Client: A tryptophan in a loop, right beside the catalytic cysteines, stands out at this site on bacterial thioredoxin. I have a nanobody designed against it.

Target sequence: MNEITDNTYKDELAVIQPVILDFWAPWCQPCHAIAPVVEAIAAKYQDRIKICKVNADDNPLLTVKYDVRGLPTLILIKNSRAIDRRVGLVSQTHIESMIDHHSPTAALDEVTHAI

Starting nanobody: QVQLQESGGGLVAAGGSLRLSCAASGNTSGIYLMGWYRQAPGKERELVASIGPKGYALYADSVKGRFTISRDNAKNTVYLAMASLKPEDTAVYYCAAADKSSGSGFFDREETFNYWGQGTQVTVSS

Backbone model:
Amino acid sequence: MNEITDNTYKDELAVIQPVILDFWAPWCQPCHAIAPVVEAIAAKYQDRIKICKVNADDNPLLTVKYDVRGLPTLILIKNSRAIDRRVGLVSQTHIESMIDHHSPTAALDEVTHAI
Amino acid sequence: QVQLQESGGGLVAAGGSLRLSCAASGNTSGIYLMGWYRQAPGKERELVASIGPKGYALYADSVKGRFTISRDNAKNTVYLAMASLKPEDTAVYYCAAADKSSGSGFFDREETFNYWGQGTQVTVSS
Repeated sequence: MNEITDNTYKDELAVIQPVILDFWAPWCQPCHAIAPVVEAIAAKYQDRIKICKVNADDNPLLTVKYDVRGLPTLILIKNSRAIDRRVGLVSQTHIESMIDHHSPTAALDEVTHAI
Repeated sequence: QVQLQESGGGLVAAGGSLRLSCAASGNTSGIYLMGWYRQAPGKERELVASIGPKGYALYADSVKGRFTISRDNAKNTVYLAMASLKPEDTAVYYCAAADKSSGSGFFDREETFNYWGQGTQVTVSS
């Protein structure tokens, strides 16, 4: 998964795909608990979304820009705009619901029907 | 066991400035979050600002641009520089700290903070 910083975020977010920003910190125990879930989602959704990690301790501009008030925070970015978020230790189902609500899964079904 | 001691409160005219200090002592090695809360008479205690180990800070909307939180990890001390003070800033200001035993990732929730000072009065006259 890509790590982005206060210095790189403009280039990393300039993509057509929706982006999830995963705000974390080394001292954050629930961040360590959610990390395997986020990695599983990254593998499952790799063609549909881009997942990037932001160390909140090292990147105060991004943390303030997105009004991050707790960790972990997952922020869904679409068309360079924050459109949804989940805060704290949330289930894989809740994160997938967020992605599926804002991203079409129908694109895969449309390929199936393209004969 | 962590003890927090506030200093720097007092009476100040509107438009004036104060700097609060809070020193942590005792078993401080696990502290990751420090902050300031305030409570005016008849009101609920509210967050003023909090700050993480590397200086990442949050502010209440009512104090943004006027107050600055900072932290000296070598001295285990947190500071609140208050400028452009208004009568509505009158309150008891409490220092707060959190260690890993809180189990919380939230920076702005009162329940996150395990340790509290006794408070220092700030009074802003009109």

Consultant: That is the target's Trp27, numbering each chain sequentially rather than by an antibody scheme. Every structure here, and every verdict on whether an edit strengthens, weakens or maintains binding, is computed rather than measured. Each candidate is compared with the working design, the best so far.

Client: What does Tyr56→Gly do in the nanobody's CDR2?

Consultant: It is predicted to diminish binding. Tyr56 rests against the target's Thr63 and hydrogen-bonds to the backbone of Val68. Glycine has no side chain for either job, and the candidate cannot be placed reliably.

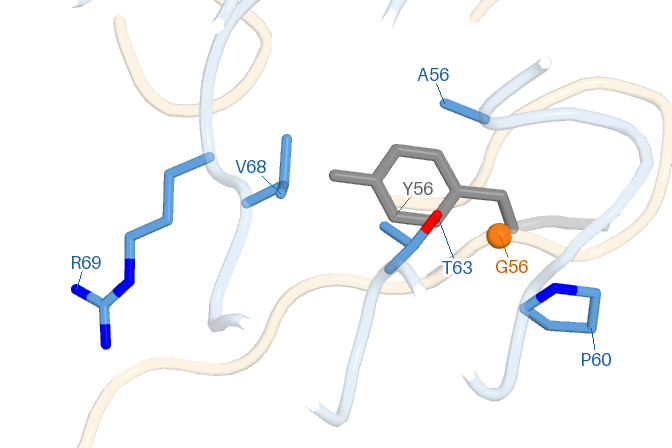
Tyr56→Gly near the target's Thr63 and Val68, with the old side chain gray, the new one orange and target residues blue. Each close-up shows one of several predicted models, with close polar atoms joined by dashes; the discussion ignores those that don't recur across predictions.

Client: And Ala57→Phe in CDR2, with Lys100→Tyr and Asp108→Pro in CDR3?

Consultant: That candidate scores below the working design, with an uncertain pose. Ala57 has no stable contact and Lys100 only grazes the target's Gln29, but Asp108 forms a salt bridge with its Arg69. Proline cannot, which is a plausible cause, though the three edits are not separable.

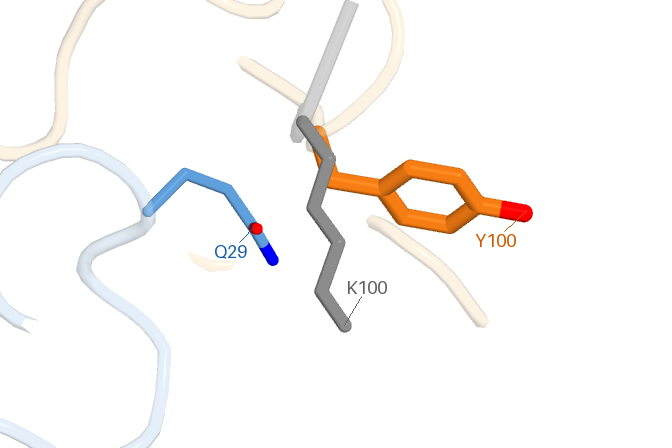
Lys100→Tyr beside the target's Gln29, overlaid on the working design's pose.

Client: How about Tyr56→Ser, Leu58→Phe and Gly105→Thr?

Consultant: Together they are predicted to impair binding. They alter the residues touching the target's Thr63, Arg69 and Leu71 respectively, the last through a hydrogen bond between backbones. No dependable pose emerges, and any of them could be responsible.

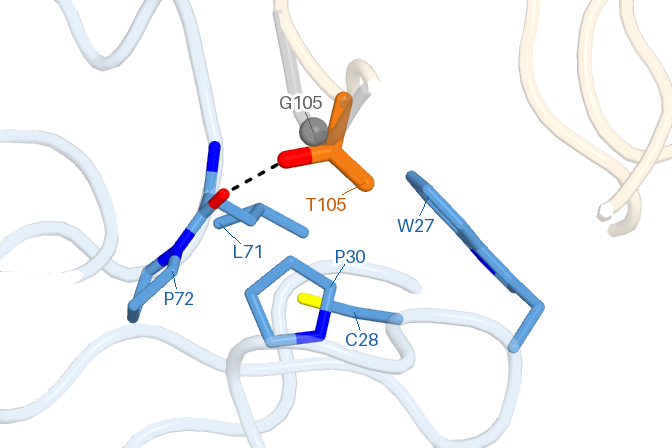
Gly105→Thr near the target's Trp27, Pro30 and Leu71.

Client: Lys54→Leu, in CDR2?

Consultant: It is predicted to be deleterious. Lys54 lies against the target's Asp57 and makes a salt bridge with Asp58. The new pose is uncertain, but a purely hydrophobic side chain probably suits this acidic patch poorly.

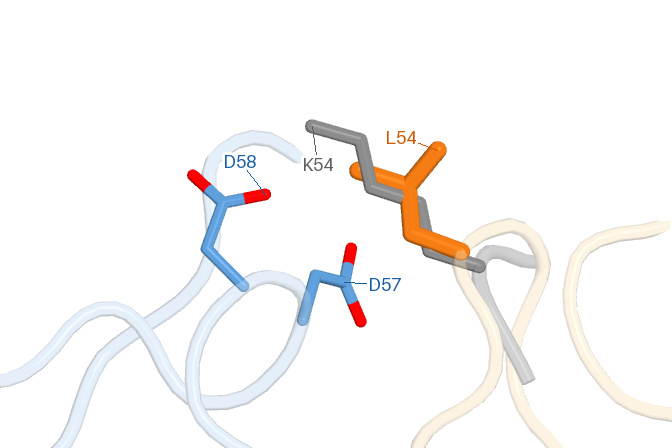
Lys54→Leu beside the target's Asp57 and Asp58.

Client: What about Lys54→His?

Consultant: It scores below the working design, again without a reliable pose. Histidine is shorter than lysine and mostly uncharged at neutral pH, so it likely cannot sustain the bridge to Asp58.

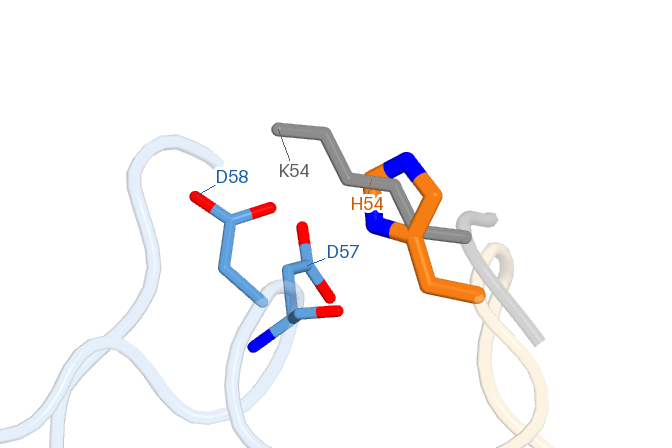
Lys54→His beside the target's Asp57 and Asp58.

Client: Phe106→Tyr, in CDR3?

Consultant: That is predicted to be neutral. Either ring sits against the target's Val87, and the hydroxyl finds no new partner. Phe106 stays.

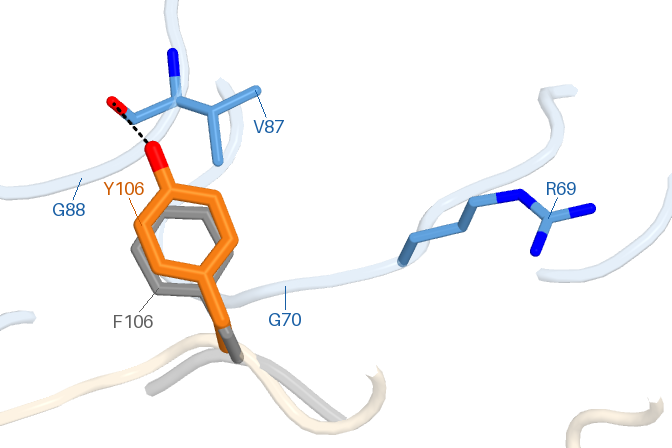
Phe106→Tyr near the target's Gly70 and Val87.

Client: Suppose I combine Tyr32→Phe in CDR1 with Tyr56→Leu.

Consultant: The pair is predicted to boost binding, and both enter the working design. Phe32 keeps tyrosine's contact with the target's Trp27. Leu56 gives up the hydrogen bond to Val68 but nestles against Ala56 and Pro60 of the target as well as Thr63. That broader nonpolar contact may explain the gain, though neither edit is isolated.

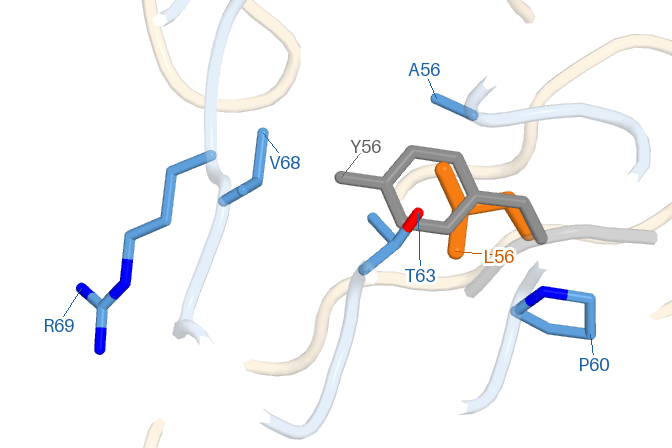
Tyr56→Leu among the target's Ala56, Pro60, Thr63 and Val68.

Client: From there, Gly105→Leu in CDR3?

Consultant: It is predicted to impair binding severely. Gly105 bonds to the target's Leu71 backbone to backbone, and with leucine the model finds no trustworthy pose. A branched side chain may fit badly here, but no contacts confirm that.

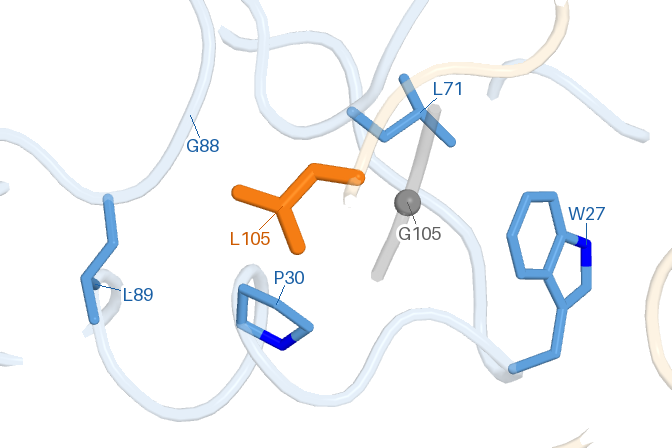
Gly105→Leu near the target's Trp27, Pro30 and Leu71.

Client: And Lys54→Asp?

Consultant: It scores far below the working design. The pose is uncertain, but a negative charge replaces the positive one facing the target's Asp57 and Asp58. Repulsion would explain a steeper drop than with leucine or histidine.

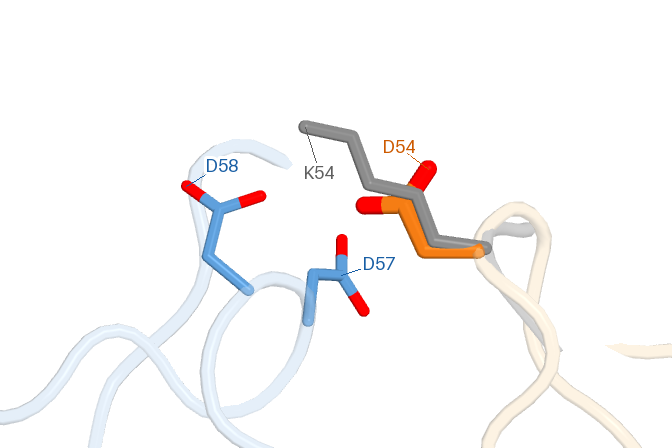
Lys54→Asp by the target's Asp57 and Asp58, overlaid on the working design's pose.

Client: What happens with Phe32→Val?

Consultant: Predicted binding is about unchanged. Valine still touches the target's Trp27, and the nanobody's neighboring Leu33 joins in, perhaps compensating for the lost ring. Phe32 is kept.

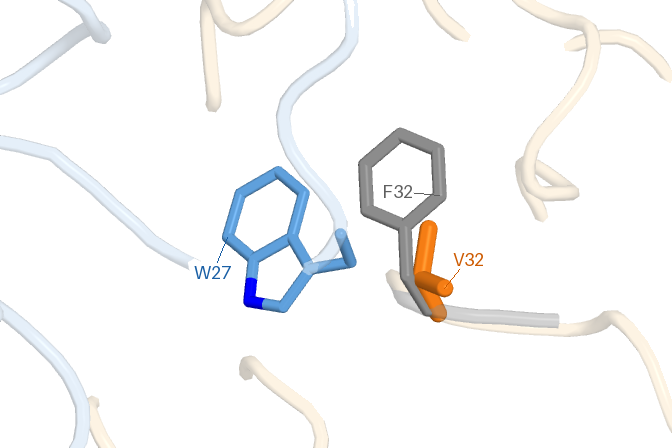
Phe32→Val beside the target's Trp27.

Client: Gly103→Tyr, in CDR3?

Consultant: That is predicted to diminish binding. Glycine only brushes the target's Gln29 and Pro30, whereas tyrosine lies against Trp27, Pro30 and Leu71 and hydrogen-bonds to Leu71's backbone. The nanobody's Phe106 loses touch with the target's Gly70, but the contacts do not really explain the decline.

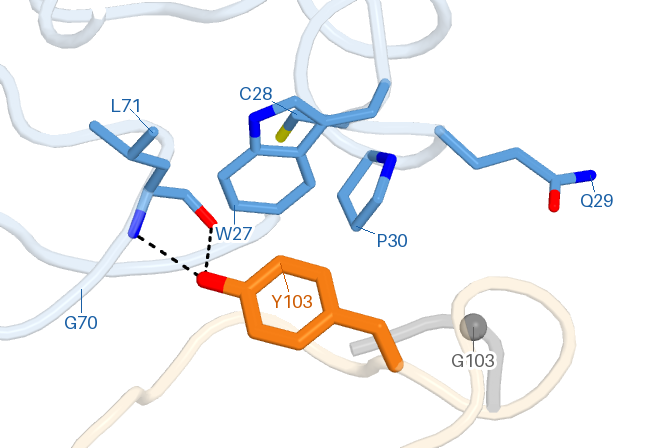
Gly103→Tyr near the target's Trp27, Pro30 and Leu71.

Client: How does Gly105→Phe fare?

Consultant: It scores level with the working design, so it is not adopted. The backbone bond to the target's Leu71 survives, and the ring adds contacts with Trp27, Cys28 and Pro30. There is evidently room in the model for a flat side chain, although filling it brings no clear gain.

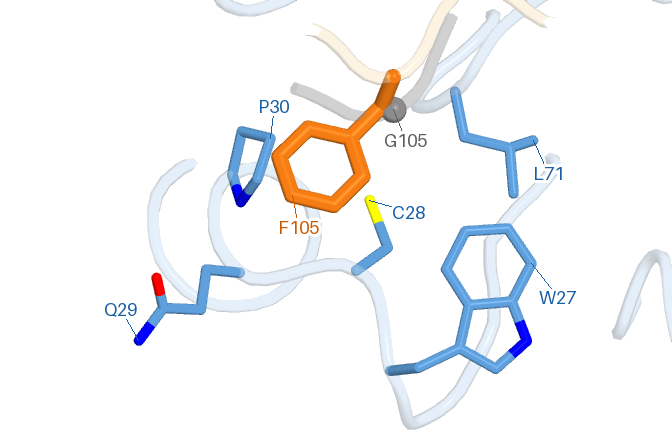
Gly105→Phe against the target's Trp27, Cys28 and Pro30.

Client: Phe32→Trp, Leu56→Asn and Lys100→Leu together?

Consultant: They are predicted to be strongly deleterious, with no reliable pose. Position 32 grows bulkier beside the target's Trp27, position 56 turns polar against Ala56, Pro60 and Thr63, and position 100 loses its charge near Trp27 and Gln29. Their shares of the loss are unknown.

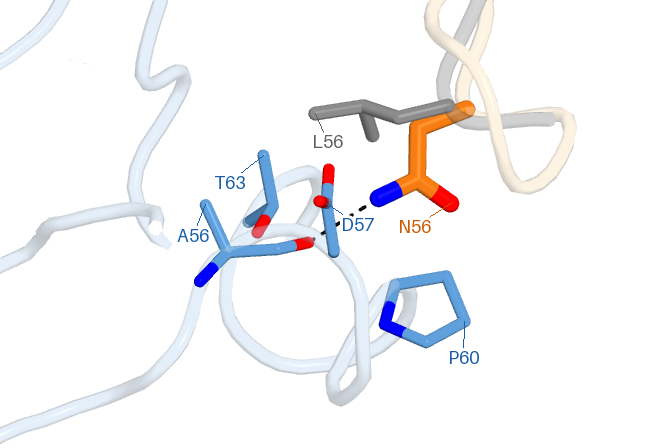
Leu56→Asn near the target's Ala56, Pro60 and Thr63.

Client: What about Leu56→Thr with Phe106→Trp?

Consultant: This candidate scores below the working design. Thr56 still touches the target's Pro60 and Thr63, and hydrogen-bonds to the backbone of its Ala56 and Asp57. Trp106 retains Gly70 and Val87 but loses Gly88. The new bonds may not repay the loss of leucine's nonpolar bulk, or tryptophan may fit less well.

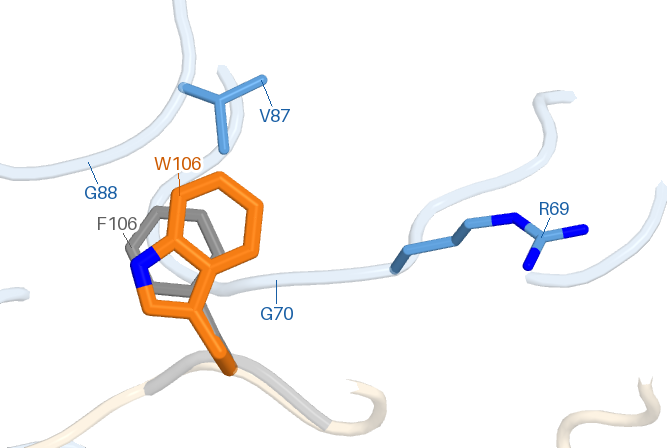
Phe106→Trp near the target's Gly70, Val87 and Gly88.

Client: And Gly105→Tyr?

Consultant: It is predicted to improve binding and joins the working design. Like phenylalanine, tyrosine covers the target's Trp27, Cys28 and Pro30 and preserves the backbone bond to Leu71, while the nanobody's Phe106 slips off Gly70. The hydroxyl may suit a partly exposed position, but no specific contact explains its edge over phenylalanine.

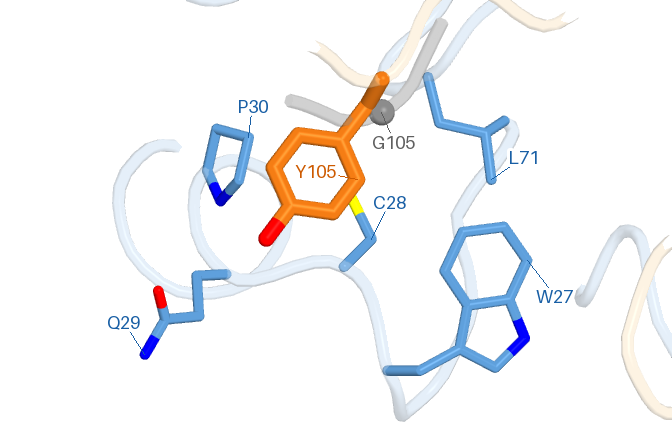
Gly105→Tyr against the target's Trp27, Cys28 and Pro30.

Client: Gly52→Leu, in CDR2?

Consultant: It is predicted to boost binding greatly, so it is carried forward. Glycine makes no lasting contact, whereas leucine reaches the target's Trp27. Its neighbors gain too: Pro53 meets the target's Asp57, and Lys54 adds a backbone hydrogen bond to Asp57 and packing against Asp58. Leucine probably fills a gap and settles the loop onto the acidic patch.

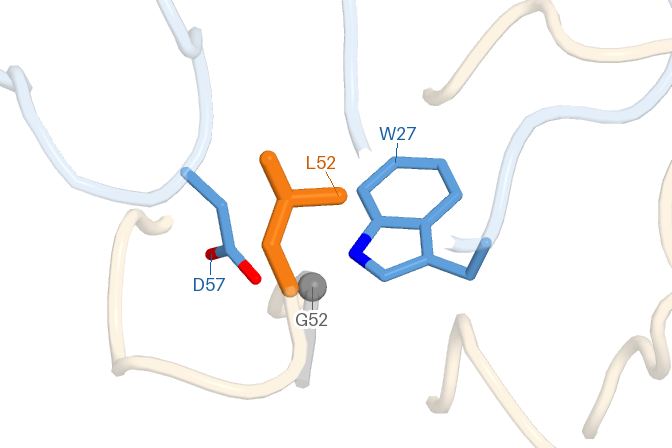
Gly52→Leu near the target's Trp27 and Asp57.

Client: What of Gly30→Asn in CDR1, with Phe106→Met and Asp108→Glu?

Consultant: That candidate scores above the working design, and all three edits are kept. Position 30 has no consistent target contact either way. Flexible Met106 touches the target's Gly70 as well as Val87, and the longer Glu108 preserves the packing and salt bridge with Arg69. Either might fit better, but the credit cannot be assigned.

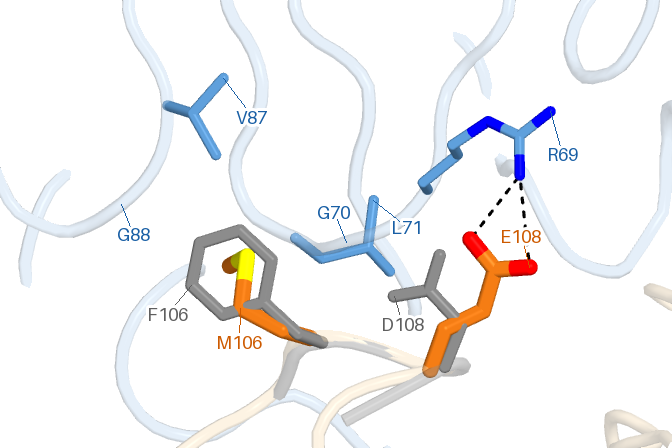
Phe106→Met and Asp108→Glu near the target's Arg69, Gly70 and Val87.

Client: Which design is best overall?

Consultant: That one. It carries Asn30, Phe32, Leu52, Leu56, Tyr105, Met106 and Glu108, has a confidently modelled interface, and is predicted to bind far better than the start.

Final nanobody: QVQLQESGGGLVAAGGSLRLSCAASGNTSNIFLMGWYRQAPGKERELVASILPKGLALYADSVKGRFTISRDNAKNTVYLAMASLKPEDTAVYYCAAADKSSGSYMFEREETFNYWGQGTQVTVSS

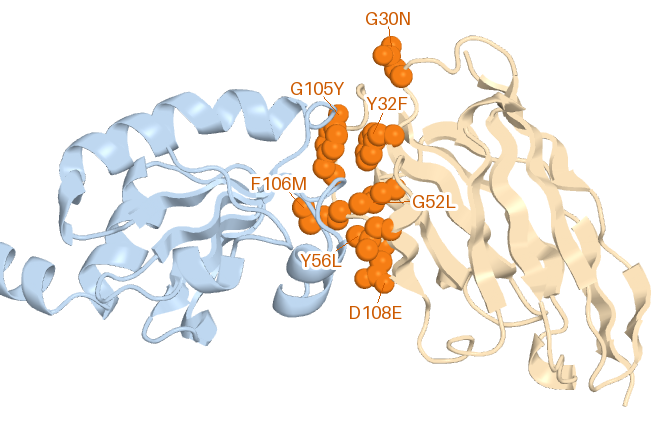
The final complex, with the target pale blue, the nanobody pale orange and side chains that differ from the start as orange spheres.

Client: So what does this target want from a binder?

Consultant: The predictions favor surrounding its Trp27 with hydrophobic side chains, here the nanobody's Phe32, Leu52, Pro53, Tyr105 and Phe107. Position 32 also accepts valine, while 105 does best with tyrosine. The backbones of 105 and 107 hydrogen-bond to the target's Leu71 and Arg69, although no edit tests Phe107.

Around that core, they favor Lys54 facing the target's Asp57 and Asp58, and an acidic residue at 108 facing Arg69, which Leu58 also touches. Leucine at 56 appears to suit the target's Pro60 and Thr63, and methionine or phenylalanine at 106 its Val87, though the evidence for leucine and methionine comes from combined edits.

They disfavor losing the positive charge at 54, and especially reversing it, along with glycine at 56, leucine at 105 and tyrosine at 103. Polar replacements for Leu56 look unpromising, though they appear only in combinations. Extra contacts alone do not guarantee better predicted binding.